# Substitutions in an antibody Fv against 2-amino-thiazoline-4-carboxylic acid hydrolase

The target is 2-amino-thiazoline-4-carboxylic acid hydrolase from Alphaproteobacteria.

Target sequence: MNVLEDYMVDPRLSLLDKTRIQAQVLVPVLRALRVELGKEKADAIVKQALRDWSKQLFADVGGRVEGSARRKWAAMHTALADVTEREVKVEMRRHDKEALEFDVTHCRFAEFFRALGEPELGALLVCATDFDIVAAGGSEVSLSRDQTLMQGAPSCTFRYAFAPRS

Starting Fv, numbered sequentially along each chain: VH: QVQLVQSGAEVKKPGASVKVSCKASGYTFTKYYIHWVRQAPGQGLEWMGYIDPEKGTTKYNEKFKGKATMTSDTSASTAYMELSSLRSDDTAVYYCARSLPSPQQDLDYWGQGTTVTVSS VL: DIVMTQSPSTLSASVGDRVTITCKASQSDYRVVAWYQQKPGKAPKLLISDTFDLESGVPSRFSGSGSGTEFTLTISSLQPDDFATYFCQQSHKGVLTFGQGTKLEIK

All structures and effects on binding here are computed, not measured, and reflect a prediction model's assessment of the interface.

## Heavy-chain L100H + P103V

This pair is predicted to be deleterious relative to the starting design, which remains the incumbent. Both residues sit in CDR-H3, where L100 rests against target E66 and P103 against the target's helical A75, T78 and A79. The variant cannot be placed reliably on the target, so its contacts are unknown. Losing proline may loosen the loop, but either substitution could be responsible.

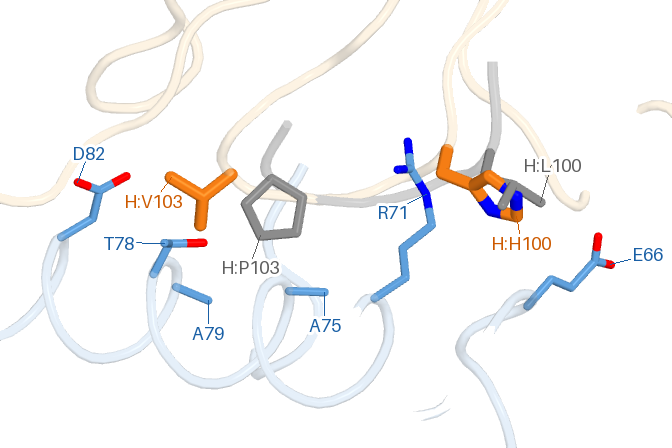
Heavy-chain L100H + P103V near target E66, A75, T78 and A79, with old side chains gray, new ones orange and target residues blue. Throughout, dashed lines are the polar contacts of just the one model drawn; some don't hold up in repeat predictions, and the text doesn't count them.

## Light-chain D53W + H92V

Together, these substitutions are predicted to be deleterious. In the incumbent, CDR-L2 D53 forms a salt bridge with target R165, while CDR-L3 H92 only grazes target D82 and E85. No dependable binding mode emerges for the variant. Replacing a paired charge with bulky tryptophan is one plausible cause.

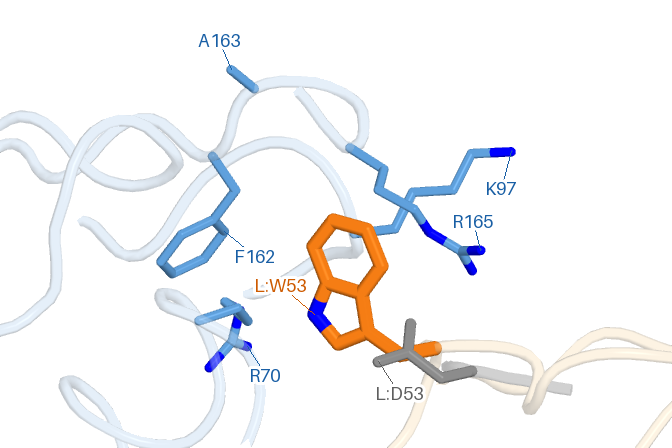
Light-chain D53W near target R70, K97 and R165.

## Heavy-chain K31R + light-chain E55I

This combination is predicted to be neutral and is not carried forward. Arginine preserves the positive charge of CDR-H1 K31 and its salt bridge to target E66. Isoleucine gives up the marginal contact between CDR-L2 E55 and target R71. Elsewhere, light-chain R31 loses its bridge to target E85, with no evident net cost.

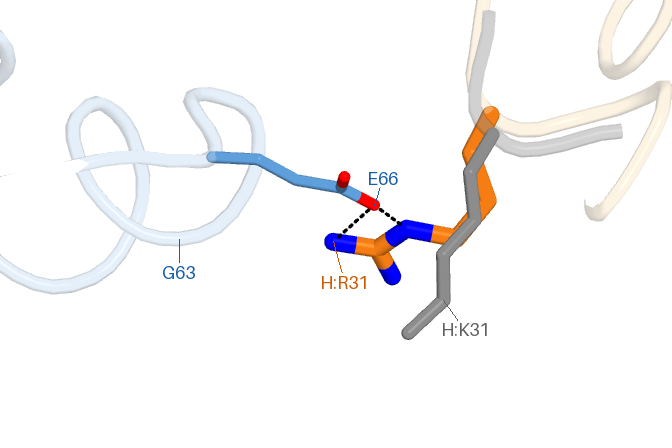
Heavy-chain K31R beside target G63 and E66.

## Light-chain H92N + K93R

The prediction for this CDR-L3 pair is deleterious. H92 has little contact with the target, but K93 lies against target D82 and pairs with E85, close to the target's positive R86. Arginine keeps the charge, though its broader head might fit poorly beside R86. The variant's placement is too uncertain to check that idea.

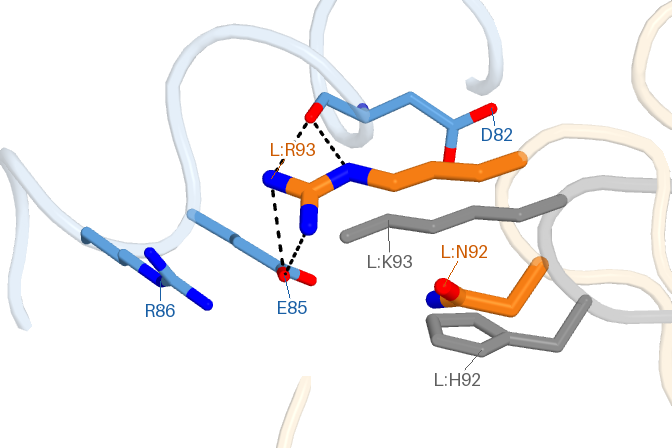
Light-chain H92N + K93R with target D82, E85 and R86.

## Light-chain Y30S + H92Y

Serine at 30 with tyrosine at 92 is predicted to be deleterious. CDR-L1 Y30 covers a largely hydrophobic target patch made of H77, A81, V90, M92 and F102. Serine is probably too small and polar to do the same. However, the variant yields no trustworthy complex, and the larger ring at 92 may contribute.

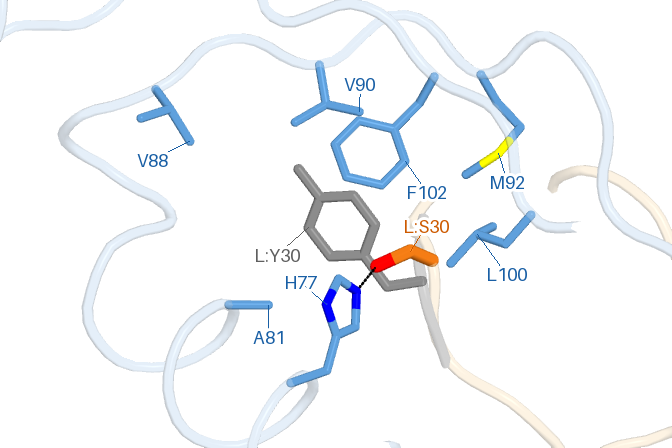
Light-chain Y30S facing target H77, A81, V90, M92 and F102.

## Heavy-chain K31H + light-chain Y30M

These two substitutions are also predicted to be deleterious, and the new contacts are unresolved. Histidine is mostly uncharged at neutral pH, so it would be a weaker partner than lysine for target E66. Methionine remains hydrophobic, but its flexible chain may settle less well against target M92 and F102.

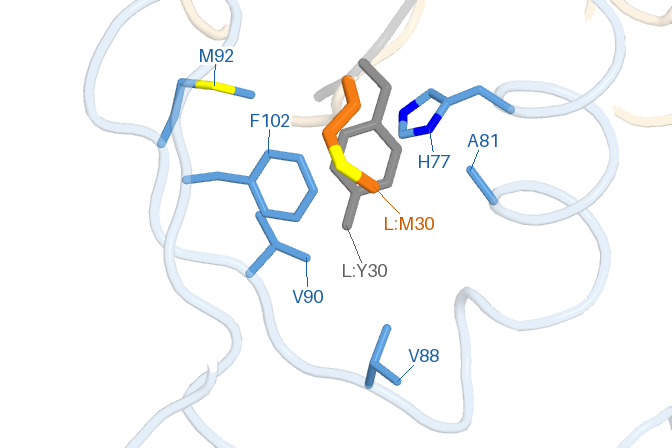
Light-chain Y30M among target H77, V90, M92 and F102.

## Heavy-chain D106G + light-chain D53K

Replacing both aspartates is predicted to be deleterious. In the incumbent, CDR-H3 D106 pairs with target R71 and light-chain D53 with target R165. The variant has no convincing docked structure, but chemistry suggests a cause: neither salt bridge can survive, and lysine brings a positive charge toward an arginine.

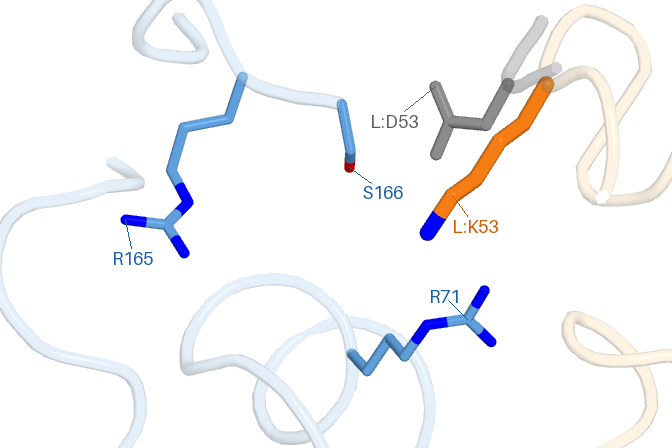
Light-chain D53K with target R71, R165 and S166.

## Light-chain F52H

On its own, F52H is predicted to be deleterious. This CDR-L2 phenylalanine lies against target H95, D96, K97 and R165. Histidine offers a smaller, more polar ring, and the Fv no longer docks with confidence. Although these target residues are polar, their ring faces and aliphatic segments may prefer a broad nonpolar partner.

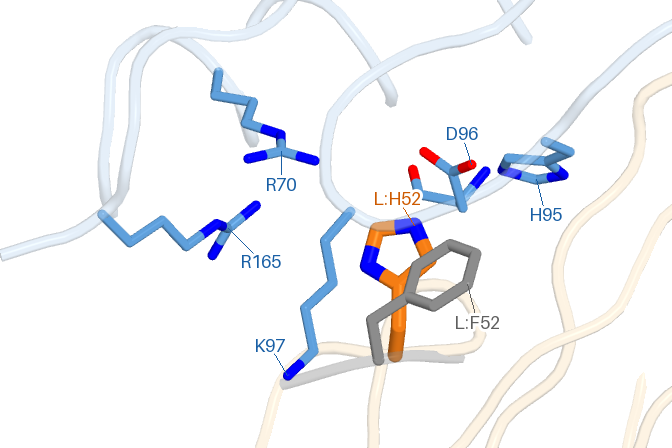
Light-chain F52H beside target H95, D96, K97 and R165.

## Heavy-chain K31N + light-chain R31H

A deleterious effect is predicted for this pair. Heavy-chain K31 bridges to target E66, and CDR-L1 R31 to the target's helical D82 and E85. Both replacements are shorter and largely uncharged, which probably suits these acids less well. The variant's own interface cannot be modelled reliably.

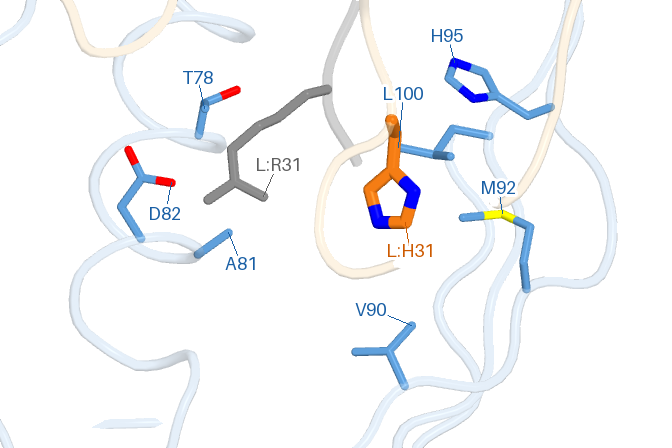
Light-chain R31H near target T78, A81 and D82.

## Heavy-chain P103N + light-chain E55Y

This variant is predicted to be deleterious, with no well-defined position on the target. Asparagine would put a polar group and a freer backbone where proline meets target A75, T78 and A79. Light-chain E55 only brushes target R71, so losing proline seems the likelier cause, though the added tyrosine cannot be excluded.

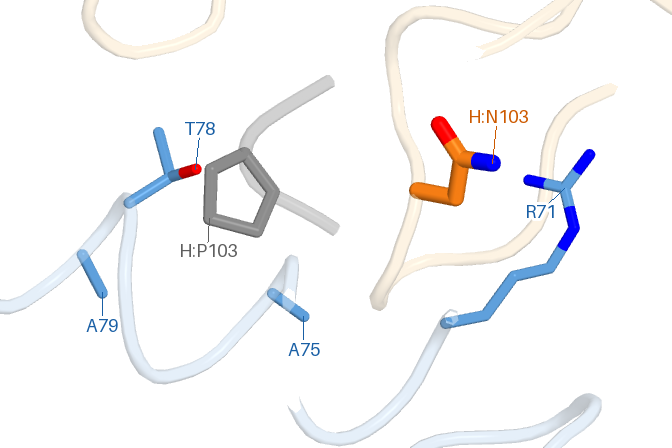
Heavy-chain P103N, laid onto the earlier design's pose, with target R71, A75, T78 and A79.

## Light-chain F52N

Asparagine at 52 is predicted to be deleterious. It removes the ring that covers target H95, D96, K97 and R165, and the resulting complex is uncertain. As with histidine, lost nonpolar surface is a reasonable explanation.

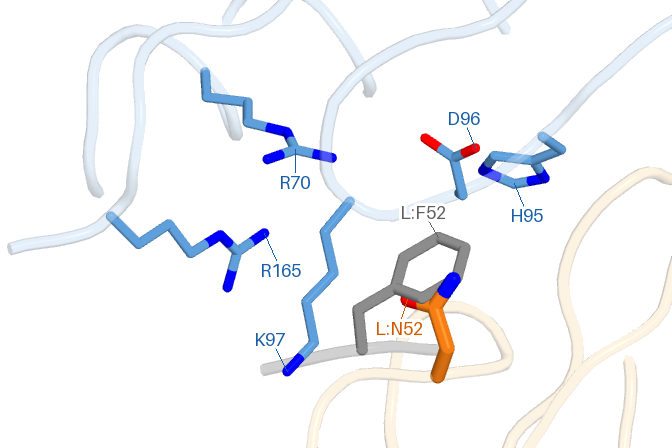
Light-chain F52N near target H95, D96, K97 and R165.

## Light-chain F52D

F52D is likewise predicted to be deleterious. Aspartate could in principle pair with target K97 or R165, but it sacrifices the ring's packing and would approach target D96. No reliable arrangement is found. Three polar replacements now suggest that this position needs hydrophobic bulk.

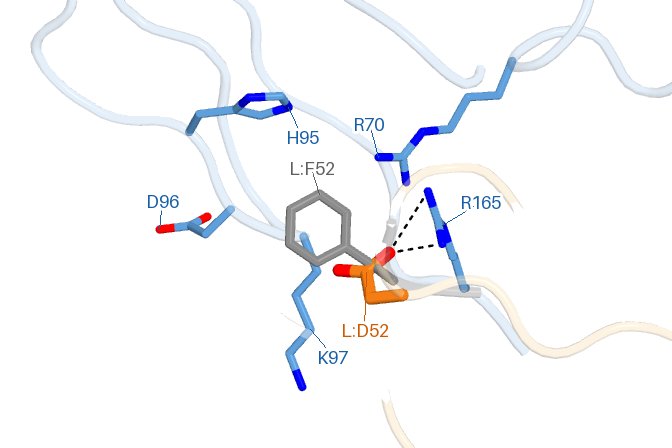
Light-chain F52D with target R70, H95, D96, K97 and R165.

## Heavy-chain P103I + light-chain D29S

The two substitutions are predicted to be deleterious, so the starting design is still the incumbent. CDR-L1 D29 touches target M92, and heavy-chain P103 meets the helix around target T78; the new contacts are undetermined. Isoleucine is nonpolar, so proline's shape may be what matters, although every replacement of it comes with a second substitution.

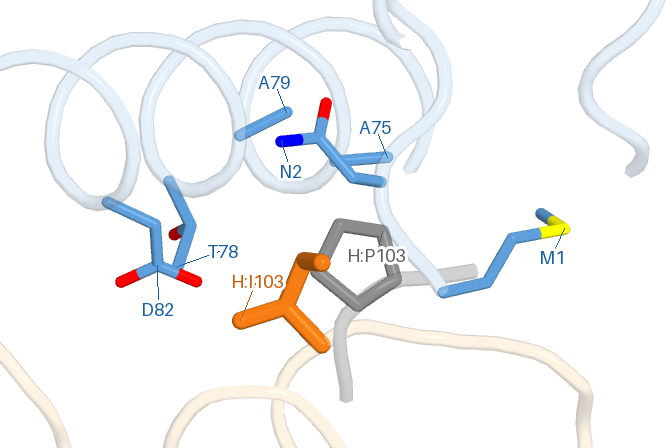
Heavy-chain P103I near target A75, T78, A79 and D82.

## Heavy-chain Q104I + light-chain Y30L

This pair is predicted to be strongly beneficial and becomes the incumbent. CDR-H3 Q104 has no persistent target contact, whereas isoleucine nestles against target R71, A74 and T78 and adds a backbone hydrogen bond to R71. A branched hydrocarbon plausibly suits this alanine-rich helix face.

Light-chain L30 keeps tyrosine's contacts with target V90, M92 and F102, though not those with H77 and A81. Light-chain framework S67 also comes to rest on target H95. The new helix packing is an attractive explanation for the gain, but neither substitution is tested alone.

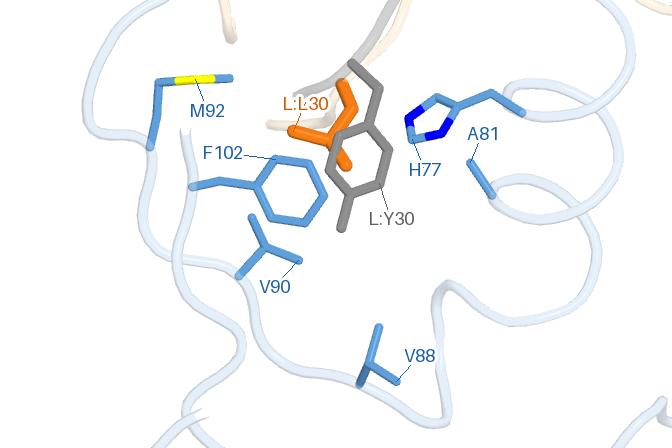
Light-chain Y30L facing target H77, A81, V90, M92 and F102.

## Heavy-chain L100W

L100W is predicted to be beneficial and is carried forward. Leucine contacts only target E66, while the larger indole spans V65 and E66 in a target loop and reaches R71. Heavy-chain Y32 gains a hydrogen bond to target E66, and heavy-chain D52 and E54 gain salt bridges to target R64. In exchange, heavy-chain I104 and D106 lose their contacts with R71. Wider coverage around the loop appears to outweigh that loss.

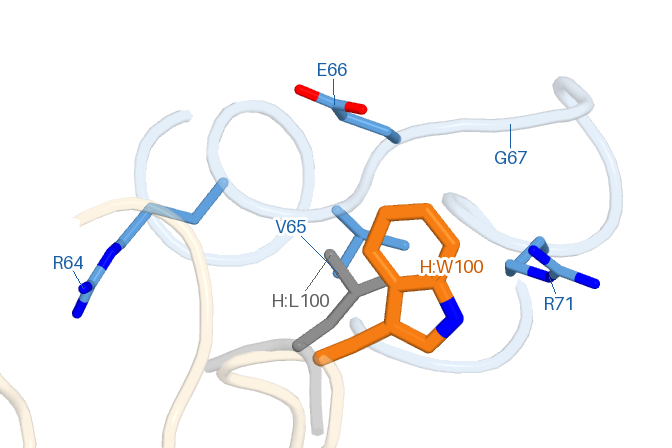
Heavy-chain L100W beside target R64, V65, E66 and R71.

## Heavy-chain T30V + light-chain D53F

The combination is predicted to be strongly deleterious, and the incumbent stands. Phenylalanine lies against target R70, K97 and R165 but cannot replace aspartate's salt bridge to R165. In CDR-H1, valine loses threonine's faint contact with target R64. The bonds from heavy-chain Y32 to target E66 and from heavy-chain D52 and E54 to target R64 also disappear. Extra packing seems a poor trade for these polar interactions, although the two substitutions' effects cannot be separated.

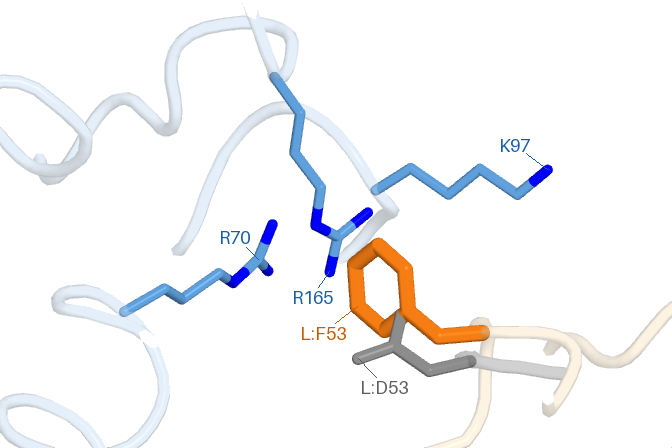
Light-chain D53F among target R70, K97 and R165.

## Heavy-chain W100E + light-chain T51S

A beneficial effect is predicted, making this variant the incumbent. Glutamate exchanges tryptophan's packing for a hydrogen bond to the backbone of target E66 and a salt bridge to target R71. Heavy-chain D106 regains its own bridge to R71, heavy-chain I104 adds contact with target A75, and light-chain R31 with target A81.

Meanwhile, heavy-chain K31 and Y32 lose their bonds to target E66, and heavy-chain D52 its bridge to target R64. Position 51 in CDR-L2 has no lasting target contact before or after. Charge pairing around R71 may explain the gain, but an indirect effect of serine remains possible.

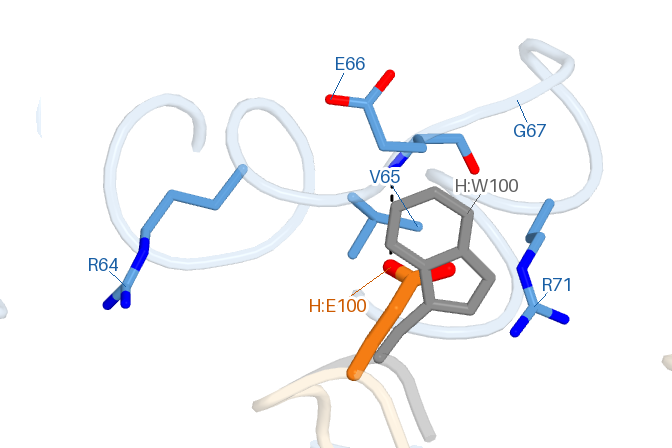
Heavy-chain W100E beside target R64, V65, E66 and R71.

## The resulting design

The best design overall carries heavy-chain L100E + Q104I and light-chain Y30L + T51S. It is predicted to bind far better than the start, and its interface is modelled with confidence.

Final sequence: VH: QVQLVQSGAEVKKPGASVKVSCKASGYTFTKYYIHWVRQAPGQGLEWMGYIDPEKGTTKYNEKFKGKATMTSDTSASTAYMELSSLRSDDTAVYYCARSEPSPIQDLDYWGQGTTVTVSS VL: DIVMTQSPSTLSASVGDRVTITCKASQSDLRVVAWYQQKPGKAPKLLISDSFDLESGVPSRFSGSGSGTEFTLTISSLQPDDFATYFCQQSHKGVLTFGQGTKLEIK

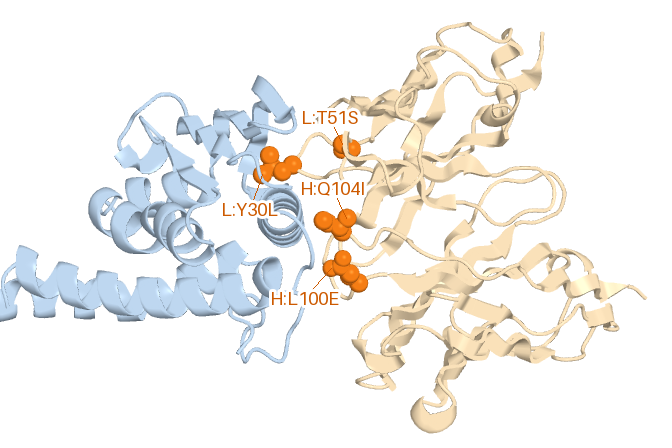
The whole final complex, with the target pale blue, the binder pale orange and side chains that differ from the start as orange spheres.

## What this target wants from a binder

The predictions favor nonpolar side chains at three sites. Heavy-chain P103 and I104 cover the target helix from A74 to A79. Light-chain L30 meets target H77, M92 and F102, where an aromatic ring appears unnecessary. Light-chain F52 lies across target H95, D96 and K97, and single substitutions give its ring the most direct support.

They also favor complementary charges around these sites. Acidic heavy-chain E100 and D106 and light-chain D50 surround target R71, while light-chain D53 pairs with target R70 in the final complex. Basic light-chain R31 and K93 meet target D82 and E85, respectively. Heavy-chain position 100 can reach R71 through either tryptophan packing or a glutamate salt bridge.

The predictions disfavor smaller polar residues at light-chain 52. With less certainty, because the evidence comes from paired substitutions, they also argue against replacing heavy-chain P103, shrinking light-chain 30 to serine, or removing the charges of light-chain R31 and D53.